Mutating a minibinder against a Bacteroidota cupin protein

The target is a cupin domain-containing protein from Bacteroidota, possibly one domain of a larger chain. The site is mostly helical and largely hydrophobic, with several glutamates and some contributions from strands and loops.

Target sequence: MKDIDQYINSGILELYVLGMTTDEEAKEISMLSTSNVKIKNEIDTIAAVLKVDAENKIPELSITIKPFIMATIDYIERLTNGEVSTFPPLLNKQSEPIDFVQWLNSPNIILPIDADPIYAKIIGFTPEVTTFVTWLKDGAPFEIHDNEFESFLIIEGSCDIKIGETVHSLVAGNYLTIPLYLGHSVKTTSSIPCKIIVQRVAA

Starting minibinder, 85 residues: NSELIEAILSWLFNQLGFLEILEVMLEAYKSYLRGGDSDQFLEFVDIMKRIVDRMAGEFSDEQLKVARRVLRGREKAAKKRKRQQ

The predicted pose of the binder on its target:
Amino acid sequence: MKDIDQYINSGILELYVLGMTTDEEAKEISMLSTSNVKIKNEIDTIAAVLKVDAENKIPELSITIKPFIMATIDYIERLTNGEVSTFPPLLNKQSEPIDFVQWLNSPNIILPIDADPIYAKIIGFTPEVTTFVTWLKDGAPFEIHDNEFESFLIIEGSCDIKIGETVHSLVAGNYLTIPLYLGHSVKTTSSIPCKIIVQRVAA
Amino acid sequence: NSELIEAILSWLFNQLGFLEILEVMLEAYKSYLRGGDSDQFLEFVDIMKRIVDRMAGEFSDEQLKVARRVLRGREKAAKKRKRQQ
């Protein structure tokens, strides 16, 4: 009884449902769930909270949310490993790719061979301004922003940015800002990924 | 660095739903297992606990129980791994 409660409170059953245990742990938990109703009921409760059923595994992160999460974890790890925080210039109509060479030439700011179609690295953060280097192999899906302005400076390659019904064709050196409350989407038009400085500024 | 990291995580969590917040916790643990520092990971867990507590009104009691167990379990696993090294 007490050992079962300690087992349930350990968080191991949550990892089991999320697929994050070792194979040996999964085998042990699977066996325990067939012989212990309290373990089985707790697994079923966790699955219900996570909205996981026999037909579906853990939902995939959306194509836009996943690179955002991964870029944030990467940046935090870089900071904890000694990278000094920096403050890239605020993007505007006079911005040029050369203004960002300090970051663009960093050995950490590279596109991995096996990167997802949308891949990003954070190069600066304040509560008001987040700056990314982003690579779009194919583009980015439709989004609307209601509390952050989003600005782009094309570094390499080319893309079309649709804002409302208007399409803006952009090449290296071009700048564009997205108005609040207007939907936008991006389509990469170059054979290489479109490399972009993206800046989100709190409204 | 602790204030900056908390600001970054708060900014991130405010943009995520419950399942995505759990995925952040798990991705951070995976990164720690690949060679991360135990003390740095334990600080990260403490920050995430504070943010979850501040967001408690946004989630059900059962969701909060899951999130807190994941954080506590990853904390204990990291402490055990540190002692074995």
């Amino acid at each position: 009884m007490k050992d079962i409660d300690q087992y349930i409170n350990s968080g191991i059953l949550e990892l089991y449902v999320l697929g994050m245990t070792t194979d040996e742990e999964a085998k042990e938990i699977s066996m325990l769930s067939t012989s212990n109703v309290k373990i089985k009921n707790e697994i079923d409760t966790i699955a219900a909270v996570l909205k996981v059923d026999a037909e579906n595994k853990i939902p995939e992160l959306s194509i836009t949310i996943k690179p955002f999460i991964m870029a944030t974890i990467d940046y935090i790890e870089r900071l904890t490993n000694g990278e000094v925080s920096t403050f890239p210039p605020l993007l505007n109509k006079q911005s040029e790719p050369i203004d960002f060479v300090q970051w663009l030439n960093s050995p950490n700011i590279i596109l991995p061979i096996d990167a997802d179609p949308i891949y990003a690295k954070i190069i600066g953060f304040t509560p008001e301004v987040t700056t990314f280097v982003t690579w779009l192999k194919d583009g980015a899906p439709f989004e609307i922003h209601d509390n952050e302005f989003e600005s782009f400076l094309i570094i390499e390659g080319s893309c079309d940015i649709k804002i409302g019904e208007t399409v803006h064709s952009l090449v290296a050196g071009n700048y564009l800002t997205i108005p609040l409350y207007l939907g936008h989407s991006v389509k990469t038009t170059s054979s290489i990924p479109c490399k972009i400085i993206v800046q989100r500024v709190a409204a | 660095n602790s204030e900056l990291i908390e600001a970054i995580l708060s900014w991130l969590f405010n943009q995520l739903g419950f399942l995505e917040i759990l995925e952040v916790m798990l991705e951070a643990y995976k990164s720690y297992l690949r060679g991360g520092d135990s003390d740095q990971f334990l600080e990260f867990v403490d920050i995430m606990k504070r943010i979850v507590d501040r967001m408690a009104g946004e989630f059900s009691d059962e969701q909060l129980k899951v999130a807190r167990r994941v954080l506590r379990g990853r904390e204990k696993a990291a402490k055990k791994r540190k002692r074995q090294q």

All structures and binding outcomes here are computational estimates, and none has been measured.

The binder's first helix lies against target F68, T72, I76 and F125, its second reaches target L18, M20 and M70, and its fourth meets target E14 and L15. Each round mutates the parent, meaning the best design so far. Residues are the binder's unless marked as the target's.

Round 1 is W11→H/K76→N, and the variant is predicted to bind better than the parent. In helix 1, the tryptophan touches target F68, F125, T130 and F132 and hydrogen bonds to target E148. Histidine keeps only that bond and the contact with target F125, suggesting that the large ring is dispensable. In helix 4, N76 grazes target S10, where lysine had no steady partner. The credit cannot be divided, and both mutations carry forward.

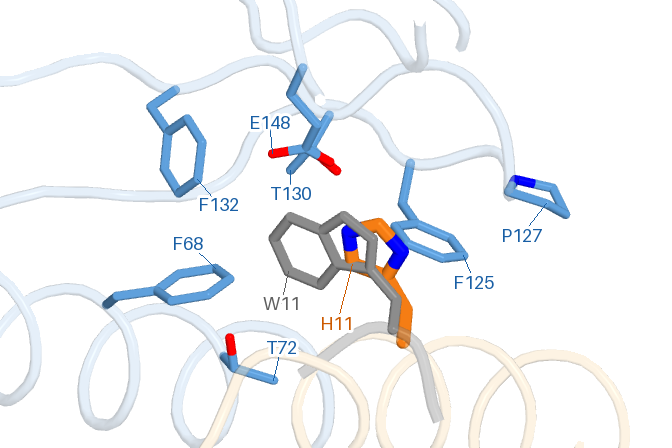
W11→H near target F68, F125 and E148, with the old side chain gray, the new one orange and target residues blue. These views use one predicted model apiece and draw its polar contacts as dashes; a bond that most other predictions lack is treated as absent in the text.

In round 2, given I8→V, predicted binding stays level. Valine is a carbon smaller but reaches the same target Y75, I76 and F125 from helix 1, so this hydrophobic patch seems to tolerate a little trimming. The parent keeps I8.

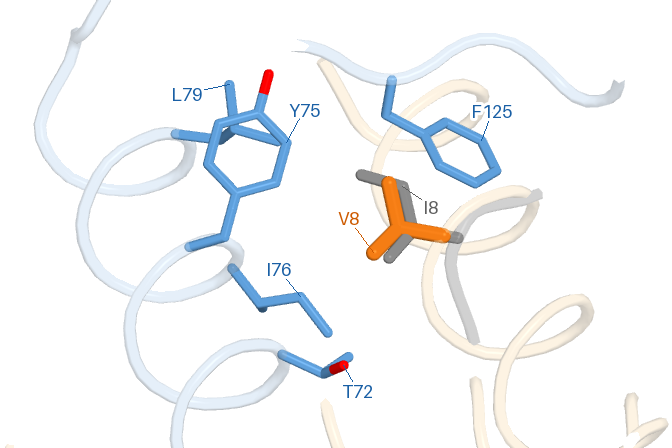
I8→V beside target Y75, I76 and F125.

Round 3, I8→L/L19→F, is computed to reduce affinity. L8 keeps isoleucine's neighbors, while F19 in helix 2 retains target L50 and adds target P59. Among other shifts, L16 leaves target I65 and L22 leaves target L18. Altered branching or the bulkier ring may disturb the fit, and neither mutation is kept.

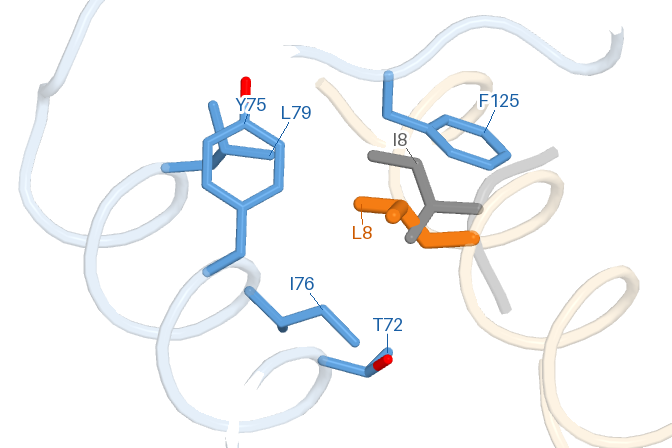
I8→L beside target Y75, I76 and F125.

Round 4 tries L12→I, giving a worse predicted binder than the parent. This helix 1 position still meets target F68 and T72 and adds target I69, so the contacts do not explain the drop. Isoleucine branches closer to the backbone, which may suit this spot less well. L12 stays.

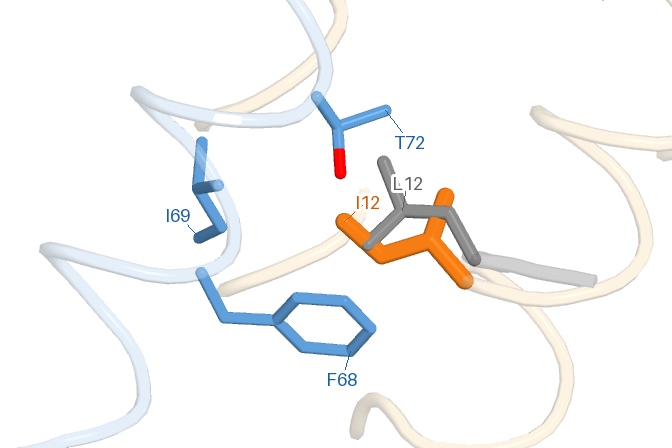
L12→I with target F68, I69 and T72.

In round 5, with H11→Y/E23→W, modelled binding holds steady. Tyrosine preserves the hydrogen bond to target E148 and regains target F68. In helix 2, E23 touches only target L61, whereas tryptophan also spreads over target I58, K66, I69 and M70. The extra aromatic surface brings no net benefit, and the parent stands.

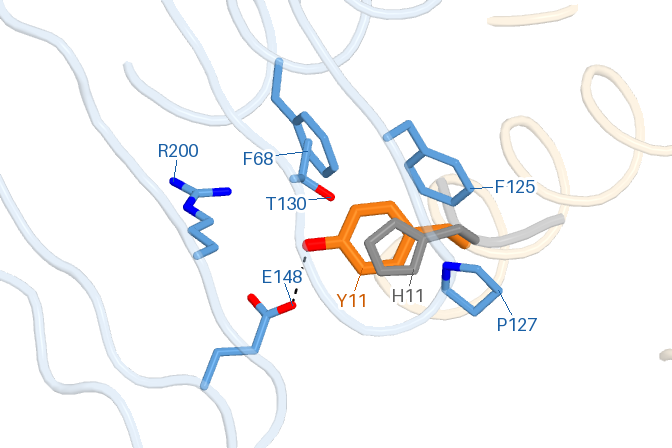
H11→Y near target F68, F125 and E148.

Round 6, L26→P, is predicted to cut affinity sharply. Leucine in helix 2 nestles against target L18 and M20, while proline has no steady contact. Proline also lacks the backbone NH that a helix needs, and distortion could explain why nearby E20 and L22 lose contacts too. It is discarded.

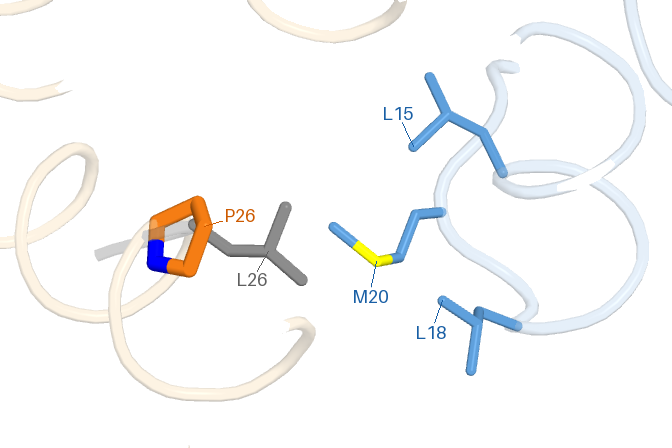
L26→P with target L15, L18 and M20.

Round 7 makes E62→P/R72→K, and the variant is expected to bind about as well as the parent. Both sit in helix 4. Proline only brushes target V49, which glutamate rested against, and lysine loses arginine's hydrogen bond to the backbone of target N9. A new salt bridge from E20 to target K57 may compensate. Neither mutation carries forward.

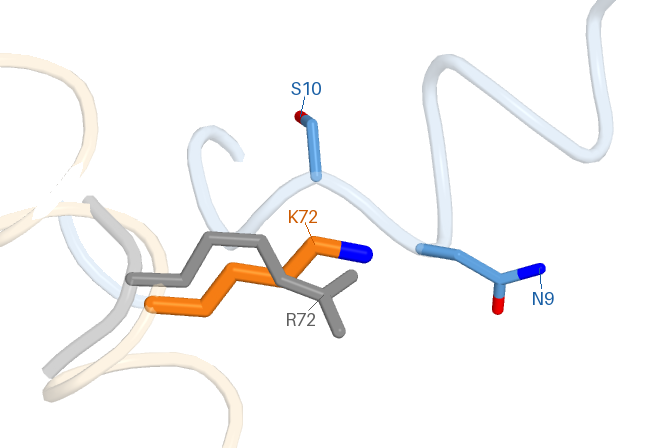
R72→K beside target N9 and S10.

In round 8, given S31→A/Q40→E, predicted binding drops steeply. Alanine in helix 2 lacks the hydroxyl that bonded to target E77, and position 40 in helix 3 loses its contact with target T80. The missing bond, an added negative charge near an acidic stretch of the target, or both could be responsible. The parent is retained.

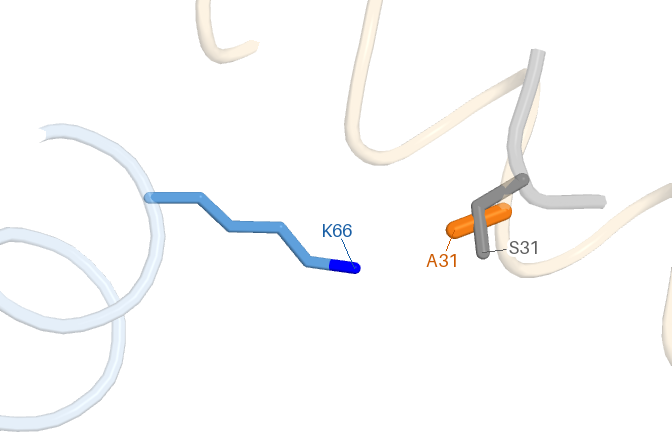
S31→A with target K66, the old binder laid onto the new pose.

Round 9, E27→K/R74→K, comes out as affinity-reducing in the prediction. K27 in helix 2 keeps target M70 and adds target I73, and K74 in helix 4 still meets target L15, but L22 and F44 lose their contacts. Reversing the charge at 27 near target K66 is a plausible cause, though it is not tested alone. Both are dropped.

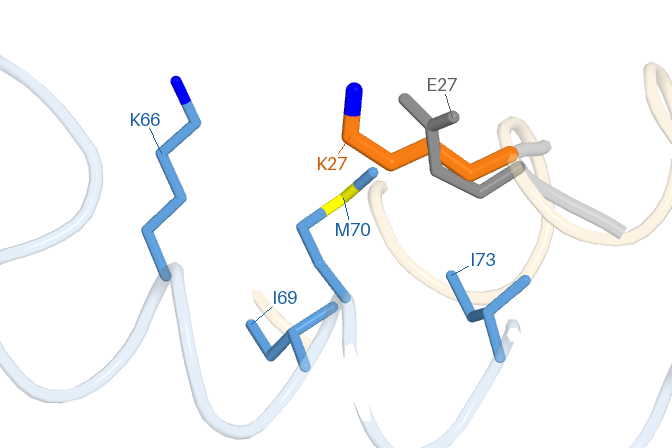
E27→K near target K66, M70 and I73.

Round 10 is L4→A/R74→V, a variant predicted to match the parent. Alanine in helix 1 no longer reaches target L79, while valine maintains arginine's contact with target L15. Both could be harmless, or a loss at one could cancel a gain at the other. The parent is unchanged.

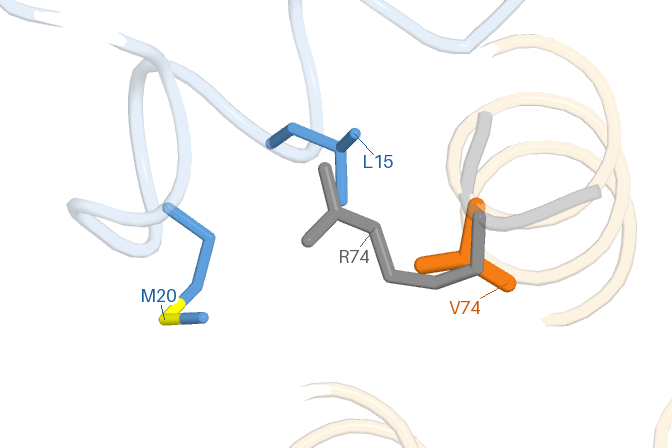
R74→V beside target L15 and M20.

In round 11, with L16→A, computed binding falls. From the loop between helices 1 and 2, leucine covers target I65 and I69, and alanine holds neither. That hydrophobic surface probably needs a longer side chain, so L16 stays.

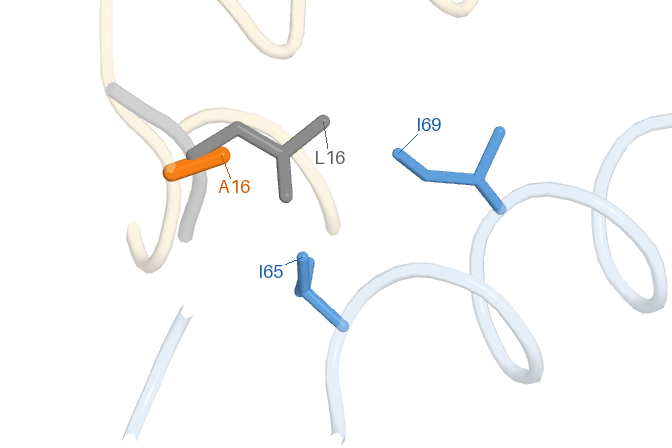
L16→A with target I65 and I69.

Round 12, R74→L, is predicted to enhance affinity. The partner is still target L15, now met by a nonpolar side chain that plausibly suits it better than a charged one. Y29 also gains target M20, and G73 and N76 hydrogen bond to the backbone of target S10, although L22 and V66 lose contacts. Valine may have helped similarly in round 10, masked by L4→A. L74 joins the parent.

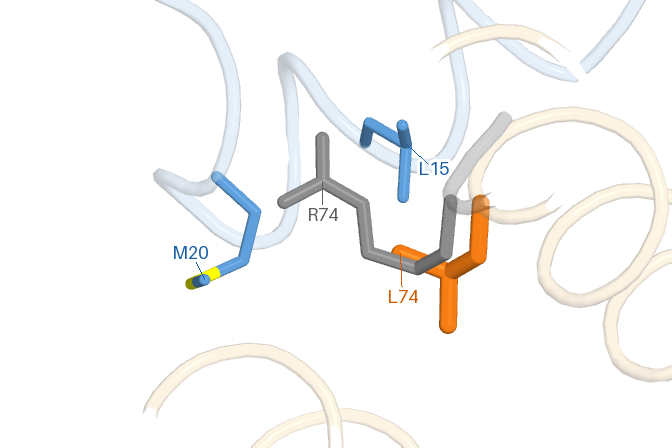
R74→L beside target L15 and M20.

Round 13 tests A7→Q, which is modelled as binding about as well as the parent. Alanine in helix 1 skims target F125, and glutamine merely adds a glancing touch on target P127, as might be expected at the rim of an interface. A7 stays.

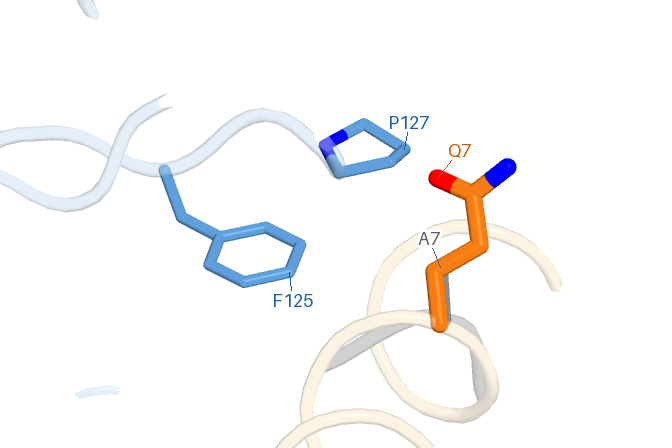
A7→Q near target F125 and P127.

In round 14, given L26→I/F44→I, predicted binding rises. Unlike proline, isoleucine at 26 preserves the contacts with target L18 and M20. In helix 3, I44 touches target I76 more lightly than phenylalanine did. Meanwhile V70 gains target L18, and Q40 trades packing against target T80 for a hydrogen bond to its backbone. The helices may settle better, but neither mutation is isolated. Both carry forward.

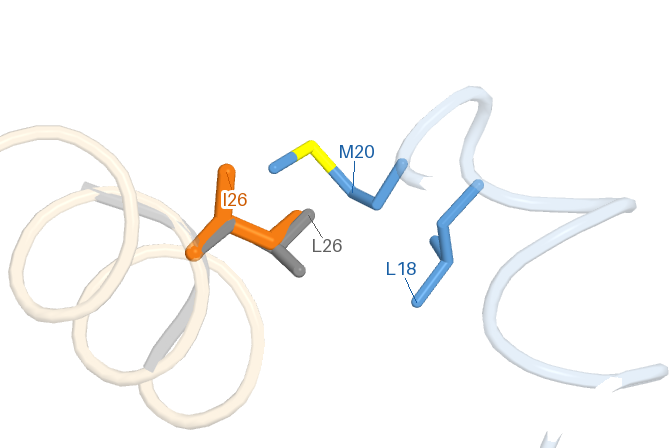
L26→I with target L18 and M20.

Round 15, E27→D/V70→A, brings a large predicted loss of affinity. The shorter aspartate keeps target M70 and forms a salt bridge with target K66, but lies near the like-charged target D116. Alanine in helix 4 only grazes target E14 and L18, where valine sat firmly. The pose shifts, and the binder's I8 leaves target Y75 and I76. Repulsion, lost packing or both may be at work, and the pair is rejected.

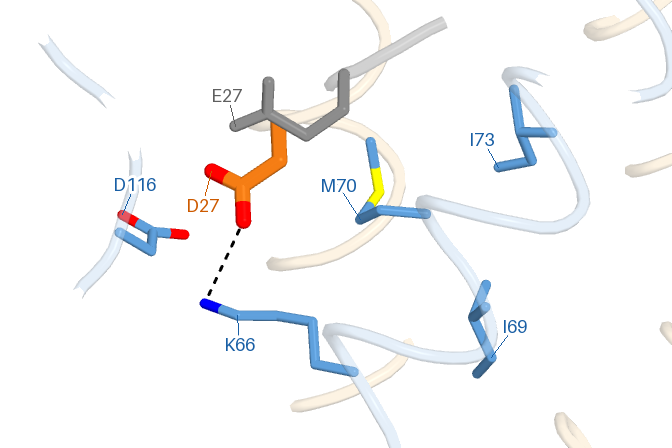
E27→D near target K66, M70 and D116.

The best design overall comes from round 14. It carries W11→H/L26→I/F44→I/R74→L/K76→N and is predicted to bind far better than the start, with a confidently modelled interface.

Final sequence: NSELIEAILSHLFNQLGFLEILEVMIEAYKSYLRGGDSDQFLEIVDIMKRIVDRMAGEFSDEQLKVARRVLRGLENAAKKRKRQQ

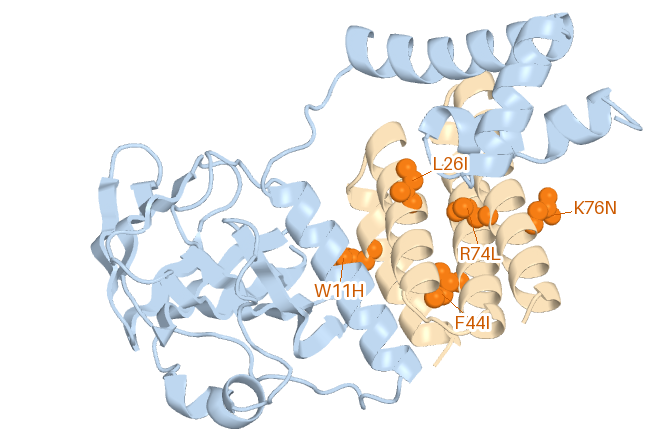
The final complex, with the target pale blue, the binder pale orange and side chains that differ from the start as orange spheres.

For this target, the predictions favor medium-sized aliphatic side chains on its hydrophobic patches: isoleucine or valine at 8 against target Y75 and I76, leucine at 12 against target F68 and T72, leucine at 16 against target I69, isoleucine or leucine at 26 against target L18 and M20, and leucine at 74 against target L15. Valine at 70 is probably worth keeping too.

Around these, the favored designs place polar partners: H11 for target E148, S31 for target E77, Q40 for target T80 and N76 for target S10. They also keep glutamate at 27, though the evidence for all these comes from paired mutations. R69 forms salt bridges with target E14 and E42 but is never varied. The predictions argue against proline at 26, isoleucine at 12 and alanine at 16, and against the pairs tried at 8/19, 31/40, 27/70 and 27/74. They show no net gain from the variants that add aromatic bulk.